# Nanobody variants against a Nitrososphaerota DNA repair methyltransferase

The target was the methylated-DNA--[protein]-cysteine S-methyltransferase of Nitrososphaerota, or possibly one domain of it. Its binding site combined charged and nonpolar helical surfaces with a loop rich in proline, isoleucine and valine. The binder was a nanobody (VHH).

Target sequence: MKYLYLIFYHMKRQLKASDVYDILVRIPEGKVTTYGDIAKALGHPRASRAVGRILNSNPNPIIVPCHRVVMSNGSIGGYAFGKARKKGLLKKEGLRFMGDNMLHDFAGCRANLVKLS

Starting nanobody: QVQLVESGGGVVQPGRSLRLSCAASGFTSSSLAMGWYRQAPGKQRELVASISRRGVSTNYADSVKGRFTISRDNSKNTMYLQMNSLKPEDTAVYYCAKAEVGPSGTFRLYWGQGTQVTVSS

Predicted structure:
Amino acid sequence: MKYLYLIFYHMKRQLKASDVYDILVRIPEGKVTTYGDIAKALGHPRASRAVGRILNSNPNPIIVPCHRVVMSNGSIGGYAFGKARKKGLLKKEGLRFMGDNMLHDFAGCRANLVKLS
Amino acid sequence: QVQLVESGGGVVQPGRSLRLSCAASGFTSSSLAMGWYRQAPGKQRELVASISRRGVSTNYADSVKGRFTISRDNSKNTMYLQMNSLKPEDTAVYYCAKAEVGPSGTFRLYWGQGTQVTVSS
């Protein structure tokens, strides 16, 4: 019984786009998260690059707010529609920036994914 | 019961305008982003425009940018699409969609039945 559960558990550990989207839709305007925080919340703490690839393929921008995912150092990172567009969206949502596309008060605007669940 | 009802479609000449409305009812307080999609016969459904919960963030397909404007009025639970400078290529069934998180925490899009827009001379 444990071996079948473990096999099923390992098969279900594969990171899926829908799992990433489920987290993202909960991130409110004016807050951000990181690729690493999403990966960690999904039980895949080393998979931040895979999260980035999933977000770059998002077919439903704004509806699934991939523009709210930034780098762990507070840099906005890439966006499927360009960094300037991402920065513009975040500014309209109330985020402020320092030089080099760095979020002002990153710790203050970083969402706590545990509290959102 | 969640429900999305589109209205405002019709037949218009090229260069004219239409305004679509989508009335939402039965959704919980966890209201999320909304969008307009369209589907021409034999084509895949495509995202035309989307709008965030508070209406401050928007996105448009390249084909409609500068001509279409999405907006929402949360006091009326209604989303709008102002369609200016309409072209024959805009002919499609237009669908309202609303994001929601179901009981299992799974993201879903809920869909209206659609409203026909036909642009022809």

All structures and binding effects described here were computed, not measured. Each variant was made from, and compared with, the best design so far, called the reference. Numbering is sequential along each chain and follows no antibody scheme. All mutations were in the binder.

## The CDR3 and CDR2 contact surfaces

F107I replaced a CDR3 phenylalanine that lay against target Asp22, Val25, Ile63 and Val64 and hydrogen-bonded to Asp22 through its backbone. The mutation greatly reduced predicted binding. No reliable complex emerged, perhaps because a shorter, β-branched side chain could not cover this largely nonpolar patch.

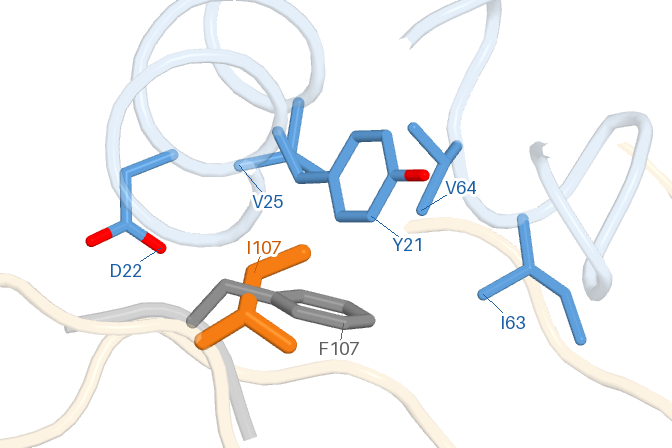
F107I is shown with the old side chain in gray, the new one in orange, and target Tyr21, Asp22, Val25, Ile63 and Val64 in blue. Each close-up shows one of several predicted models, with close polar atoms joined by dashes; only those that persist from model to model count as bonds in the text.

R53S shortened a CDR2 arginine that only grazed target Glu29. It produced tighter predicted binding and became the reference. Ser53 hydrogen-bonded to Glu29 through both backbone and side chain, suggesting that a small polar residue fitted where arginine had made little use of its charge.

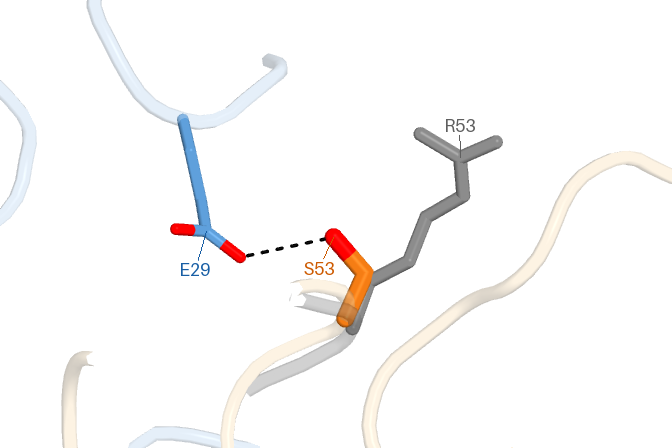
R53S is shown beside target Glu29.

L109D put an acid in place of a CDR3 leucine in slight contact with target Ile63. Predicted recognition of the target was far poorer than in the reference. The binder could not be placed with confidence, and so light a contact does not explain the loss.

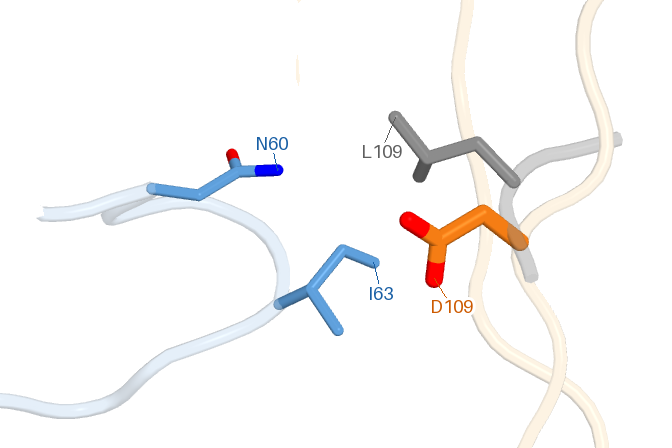
L109D is shown with target Asn60 and Ile63.

R54S was paired with V101D. Binder Arg54 had engaged target Glu29 through a salt bridge, packing and a backbone hydrogen bond, and had also bonded to the Glu93 backbone, while binder Val101 rested on target Arg26. The pair sharply reduced computed binding. No dependable pose remained, and either the lost salt bridge or the lost nonpolar surface could have contributed.

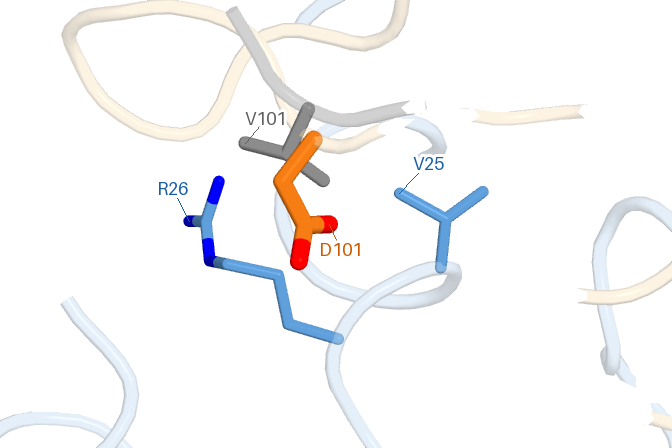
V101D is overlaid on the reference pose with target Val25 and Arg26.

S57A and G105D altered a serine hydrogen-bonded to target Glu93 and a glycine whose backbone bonded to target Arg26. Together they produced weaker predicted binding. Ala57 merely brushed target Ile62, Leu89 and Glu93. Asp105 kept the backbone bond, but binder Val101 lost its contact with Arg26. Both that loss and the missing serine hydroxyl were plausible causes.

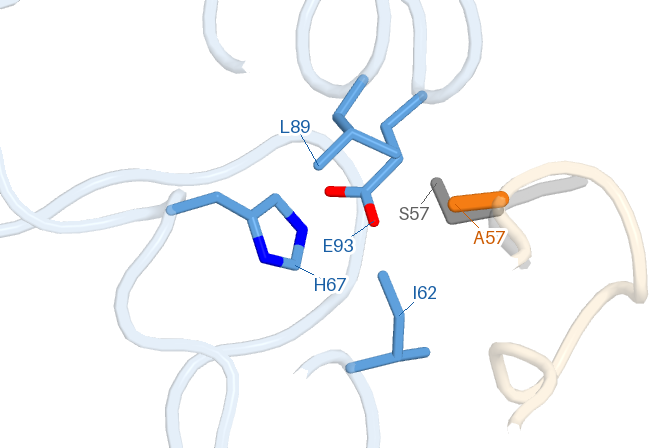
S57A is shown with target Ile62, His67, Leu89 and Glu93.

S53N exchanged the serine bonded to target Glu29 for a small amide. Predicted recognition was about equal to that of the reference, which kept Ser53. Asn53 scarcely reached Glu29, so the earlier gain probably owed more to removing arginine than to serine's hydrogen bonds.

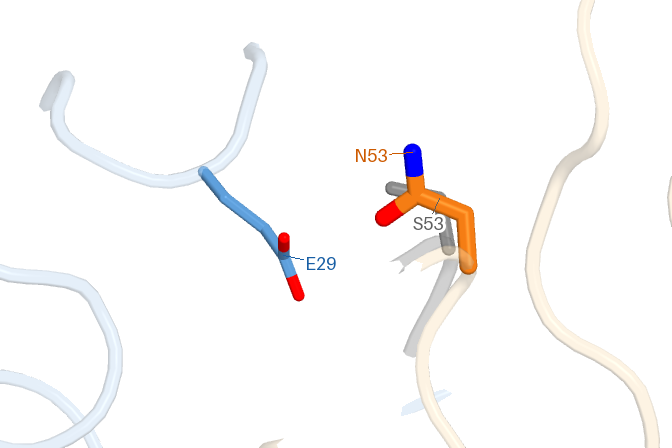
S53N is shown beside target Glu29.

## Around the target's Pro61 to Val64 loop

S50T and S57F enlarged two CDR2 serines. Ser50 had bonded to the backbone of target Pro61 and lain against Ile63, while Ser57 had bonded to target Glu93. The mutations greatly reduced modelled binding and left no trustworthy pose. Crowding at either position, or loss of the Glu93 bond, may have been responsible.

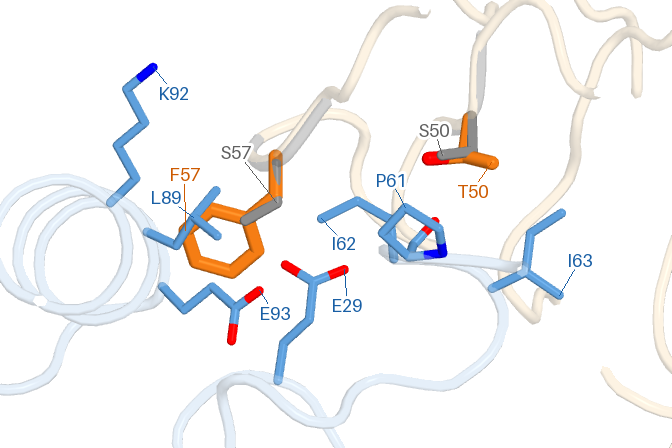
S50T and S57F are overlaid on the reference pose near target Pro61, Ile62, Ile63, Leu89 and Glu93.

I51W and T106A changed residues in marginal contact with target Ile62 and Asp22, respectively. The result was much weaker predicted binding, with no settled complex. The contacts offered little explanation, although a bulky tryptophan might have distorted the base of CDR2.

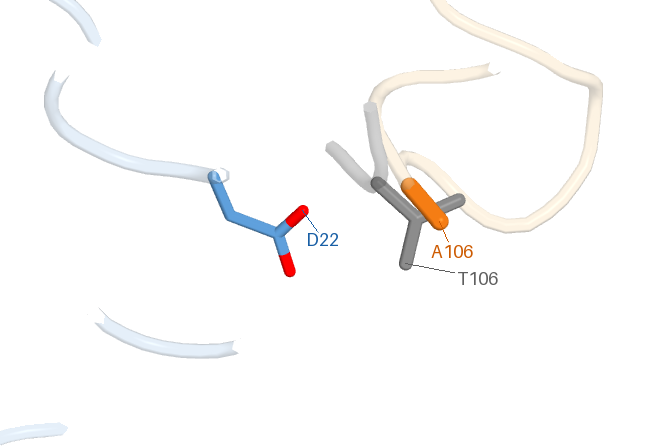
T106A is overlaid on the reference pose beside target Asp22.

N59S and F107R replaced an asparagine resting on target Pro61 and the phenylalanine covering target Asp22, Val25, Ile63 and Val64. Computed recognition was far poorer, and the binder's position was uncertain. Arginine probably suited the nonpolar patch badly despite the nearby Asp22, but its effect was not separated from that of N59S.

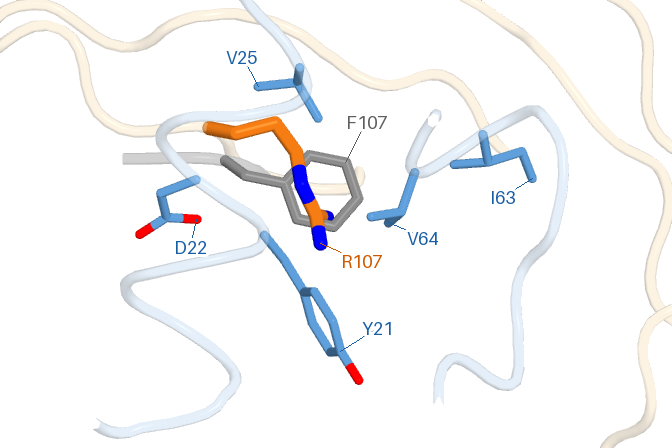
F107R is shown with target Tyr21, Asp22, Val25, Ile63 and Val64.

S50M and I51M substituted the serine that met target Pro61 and Ile63 and its neighbour, which skimmed target Ile62. The pair strongly reduced predicted binding, and no reliable arrangement was found. Methionine lacks the hydroxyl that bonded to the Pro61 backbone and may also have been too long for the space.

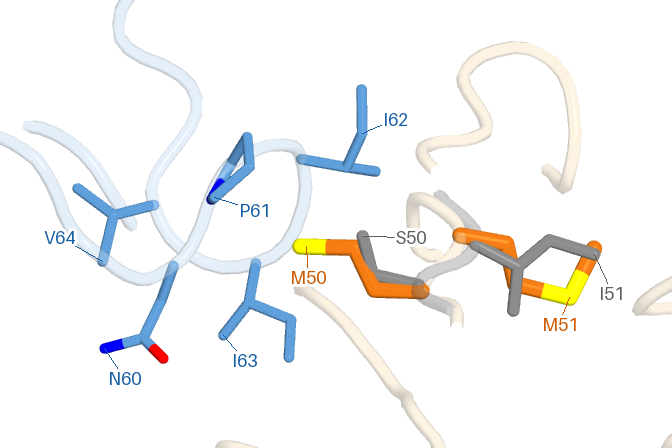
S50M and I51M are overlaid on the reference pose along target Asn60 to Val64.

L109G removed the leucine side chain that lightly touched target Ile63. It produced far weaker modelled binding and no credible pose. Since aspartate had fared similarly, Leu109 may have supported the shape of CDR3 more than it gripped the target.

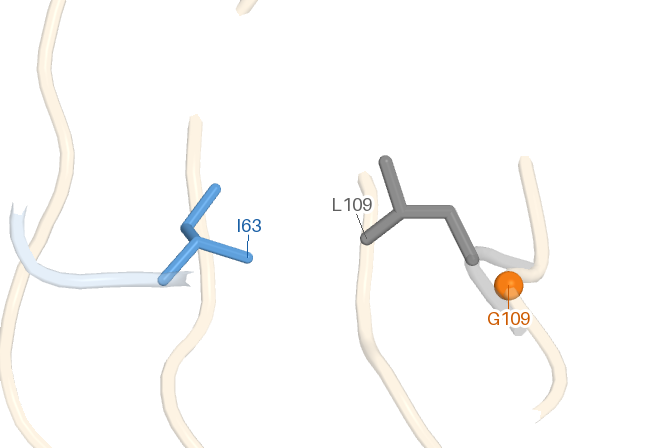
L109G is overlaid on the reference pose beside target Ile63.

## CDR2 and the helix carrying target Arg85 to Glu93

R54S and N59E changed the arginine that bridged to target Glu29 and reached the Glu93 backbone, and the asparagine lying on target Pro61. Predicted recognition improved, and both mutations entered the reference. Ser54 held Glu29 through backbone and side-chain hydrogen bonds. Glu59 formed a salt bridge with target Arg85, bonded to Tyr79 and lay against Pro61, Ile62 and Phe81, while binder Ser50 gained contact with Ile62. The new charge pair plausibly helped, though neither mutation was tested alone. The tolerance of Ser54 here also cast suspicion on V101D in the earlier pairing.

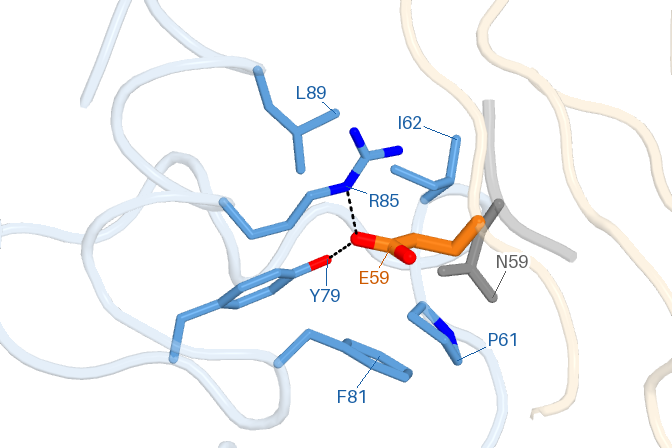
N59E is shown with target Pro61, Ile62, Tyr79, Phe81, Arg85 and Leu89.

S57L and E59N removed the hydroxyl bonded to target Glu93 and the carboxylate paired with target Arg85. They greatly reduced predicted binding. Leu57 lay against target Ile62, His67, Leu89, Lys92 and Glu93, but Asn59 retained only Pro61, and binder Ser50 lost Ile62. The added nonpolar contact apparently could not replace the polar interactions.

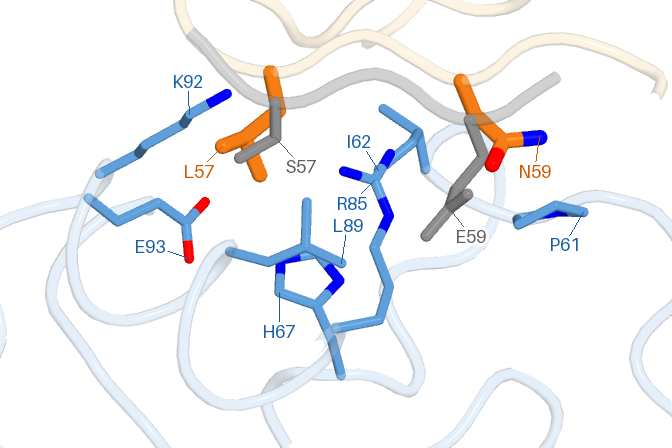
S57L and E59N are shown with target Pro61, Ile62, His67, Arg85, Leu89, Lys92 and Glu93.

S57I and F107L put aliphatic side chains in place of the serine bonded to target Glu93 and the ring over target Asp22, Val25, Ile63 and Val64. Computed binding was much weaker, without a dependable pose. Two separate parts of the interface may have been loosened at once.

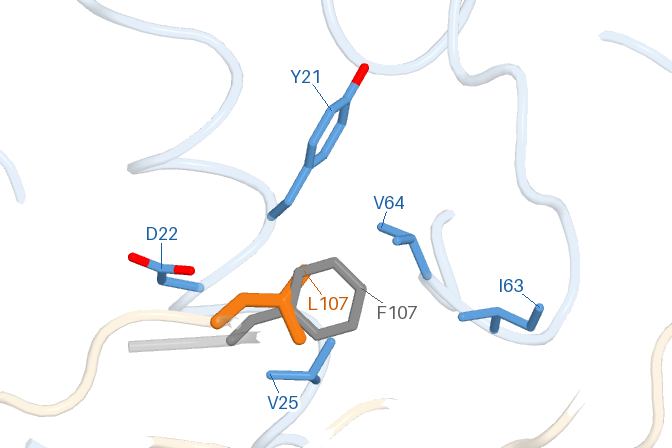
F107L is shown with target Tyr21, Asp22, Val25, Ile63 and Val64.

S29F and S57N changed binder Ser29, a CDR1 residue with no consistent target contact, and the serine bonded to target Glu93. Predicted recognition improved, and this variant became the reference. Asn57 kept a bond to Glu93, added one to the backbone of target Leu89 and rested against Leu89 and Lys92. Phe29 still made no lasting contact.

Elsewhere, binder Ala33 and Ala99 gained contact with target Ile62 and Val25, respectively, and the binder's Gly102 backbone bonded to target Arg26. Binder Glu59 kept its salt bridge but lost its bond to Tyr79 and its packing against Phe81 and Arg85. The longer polar reach of Asn57 offered the simplest explanation for the gain, although an indirect effect of Phe29 could not be excluded.

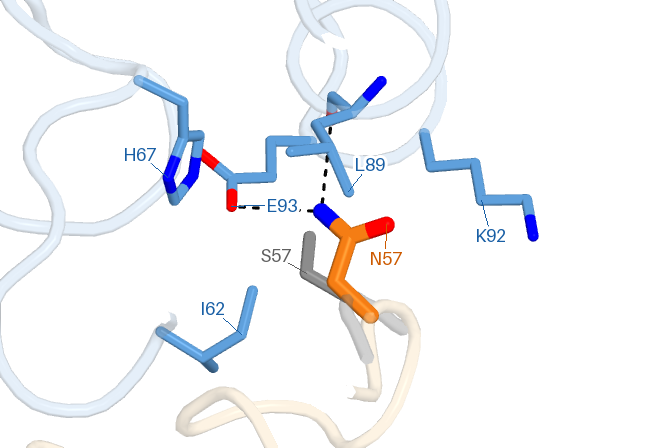
S57N is shown with target Ile62, His67, Leu89, Lys92 and Glu93.

## The helical flanks and the central loop

T106Y and F107L altered adjacent CDR3 residues. Thr106 had grazed target Ser18, Asp19 and Asp22. In this reference, Phe107 lay against target Ser18, Tyr21, Asp22, Val25 and Val64, with a backbone-to-backbone bond to Ser18. The pair reduced predicted binding. Tyr106 remained peripheral, while Leu107 stayed bonded to Ser18 and covered Tyr21, Asp22 and Val25 but not Val64. Binder Val101 also lost target Arg26. Leucine seemed only a partial substitute for the ring, though the tyrosine may have contributed.

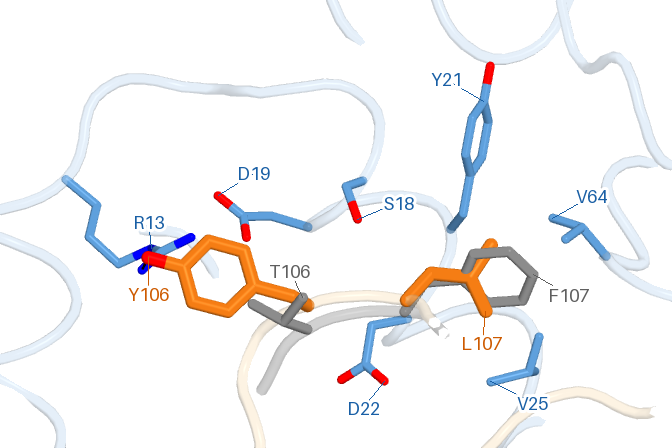
T106Y and F107L are shown with target Ser18, Asp19, Tyr21, Asp22, Val25 and Val64.

N57Y replaced the asparagine that bonded to target Glu93 and the Leu89 backbone and touched Lys92. It produced far weaker predicted binding. Tyr57 lay against target Arg85, Gly88 and Leu89 and bonded to the Gly88 backbone, leaving Glu93 behind. Binder Glu59 regained target Phe81, but Ser50 lost target Ile62 and Ser54 lost its bonds to target Glu29. The large ring probably displaced CDR2.

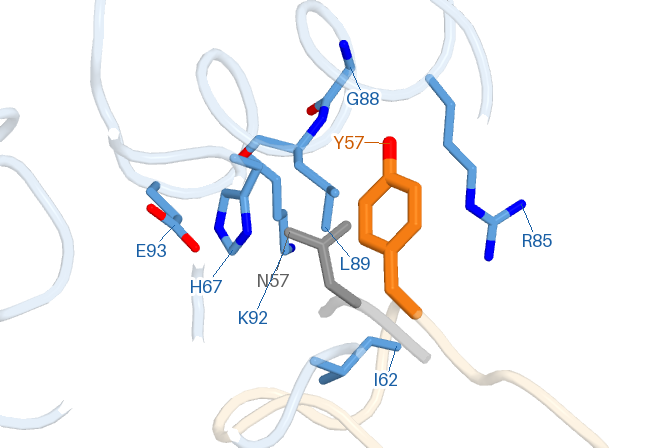
N57Y is shown with target Arg85, Gly88, Leu89, Lys92 and Glu93.

S54Y and N57R enlarged the serine bonded to target Glu29 and the asparagine bonded to target Leu89 and Glu93. Modelled recognition was far poorer, and no convincing complex formed. Arginine could in principle pair with Glu93, but bulk at either position, or repulsion from target Lys92, may have prevailed.

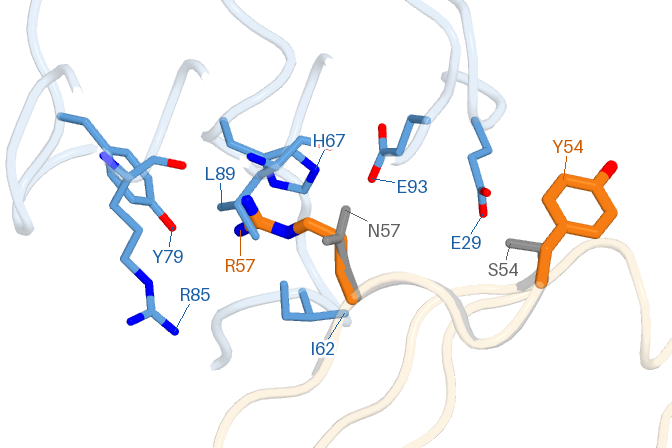
S54Y and N57R are overlaid on the reference pose near target Glu29, Ile62, Arg85, Leu89 and Glu93.

A33Y introduced a ring in place of the CDR1 methyl group that sat against target Ile62 and Ile63. It greatly reduced predicted binding, and the binder could not be positioned reliably. The close approach of the target loop probably left no room for tyrosine.

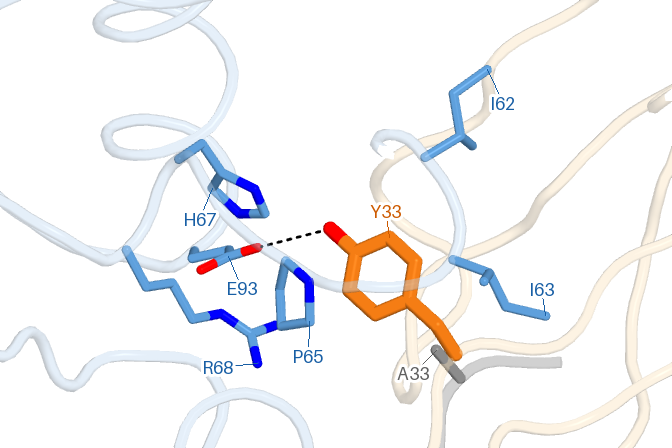
A33Y is shown with target Ile62, Ile63, Pro65, His67, Arg68 and Glu93.

## The interface as a whole

The highest-ranked design carried S29F, R53S, R54S, S57N and N59E. Its predicted binding was far better than that of the starting nanobody, and its interface was modelled with confidence.

Final nanobody: QVQLVESGGGVVQPGRSLRLSCAASGFTFSSLAMGWYRQAPGKQRELVASISSSGVNTEYADSVKGRFTISRDNSKNTMYLQMNSLKPEDTAVYYCAKAEVGPSGTFRLYWGQGTQVTVSS

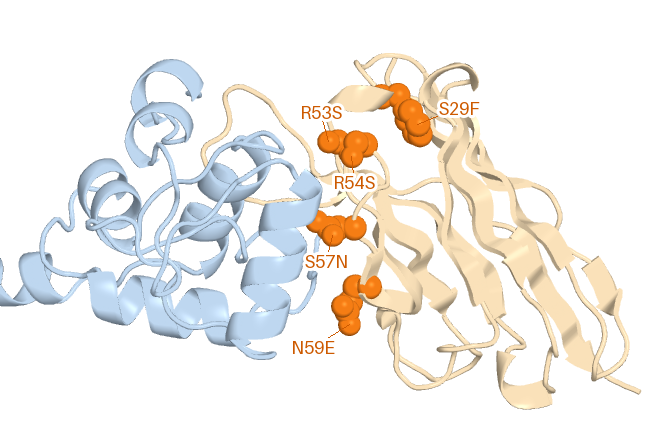
The final complex is shown with the target in pale blue, the binder in pale orange and side chains that differ from the start as orange spheres.

The predictions favored a binder that met the target's Pro61 to Val64 loop with small residues, Ala33 and Ser50, beside the framework residues Tyr37 and Leu47, which were never varied. In CDR3 they favored phenylalanine at 107 over target Tyr21, Val25 and Val64, leucine at 109 despite its slight contact and, less certainly, valine at 101 against target Arg26.

In CDR2 they favored compact polar side chains: serine or asparagine at 53 and serine at 54 near target Glu29, asparagine at 57 for target Leu89 and Glu93, and glutamate at 59 opposite target Arg85. The gains involving 54, 57 and 59 all came from paired mutations. The predictions argued against tyrosine at 33 or 57, arginine at 53, isoleucine at 107, and aspartate or glycine at 109. Paired variants further suggested avoiding larger residues at 50 and 51, nonpolar side chains at 57 and a charge at 101 or 107.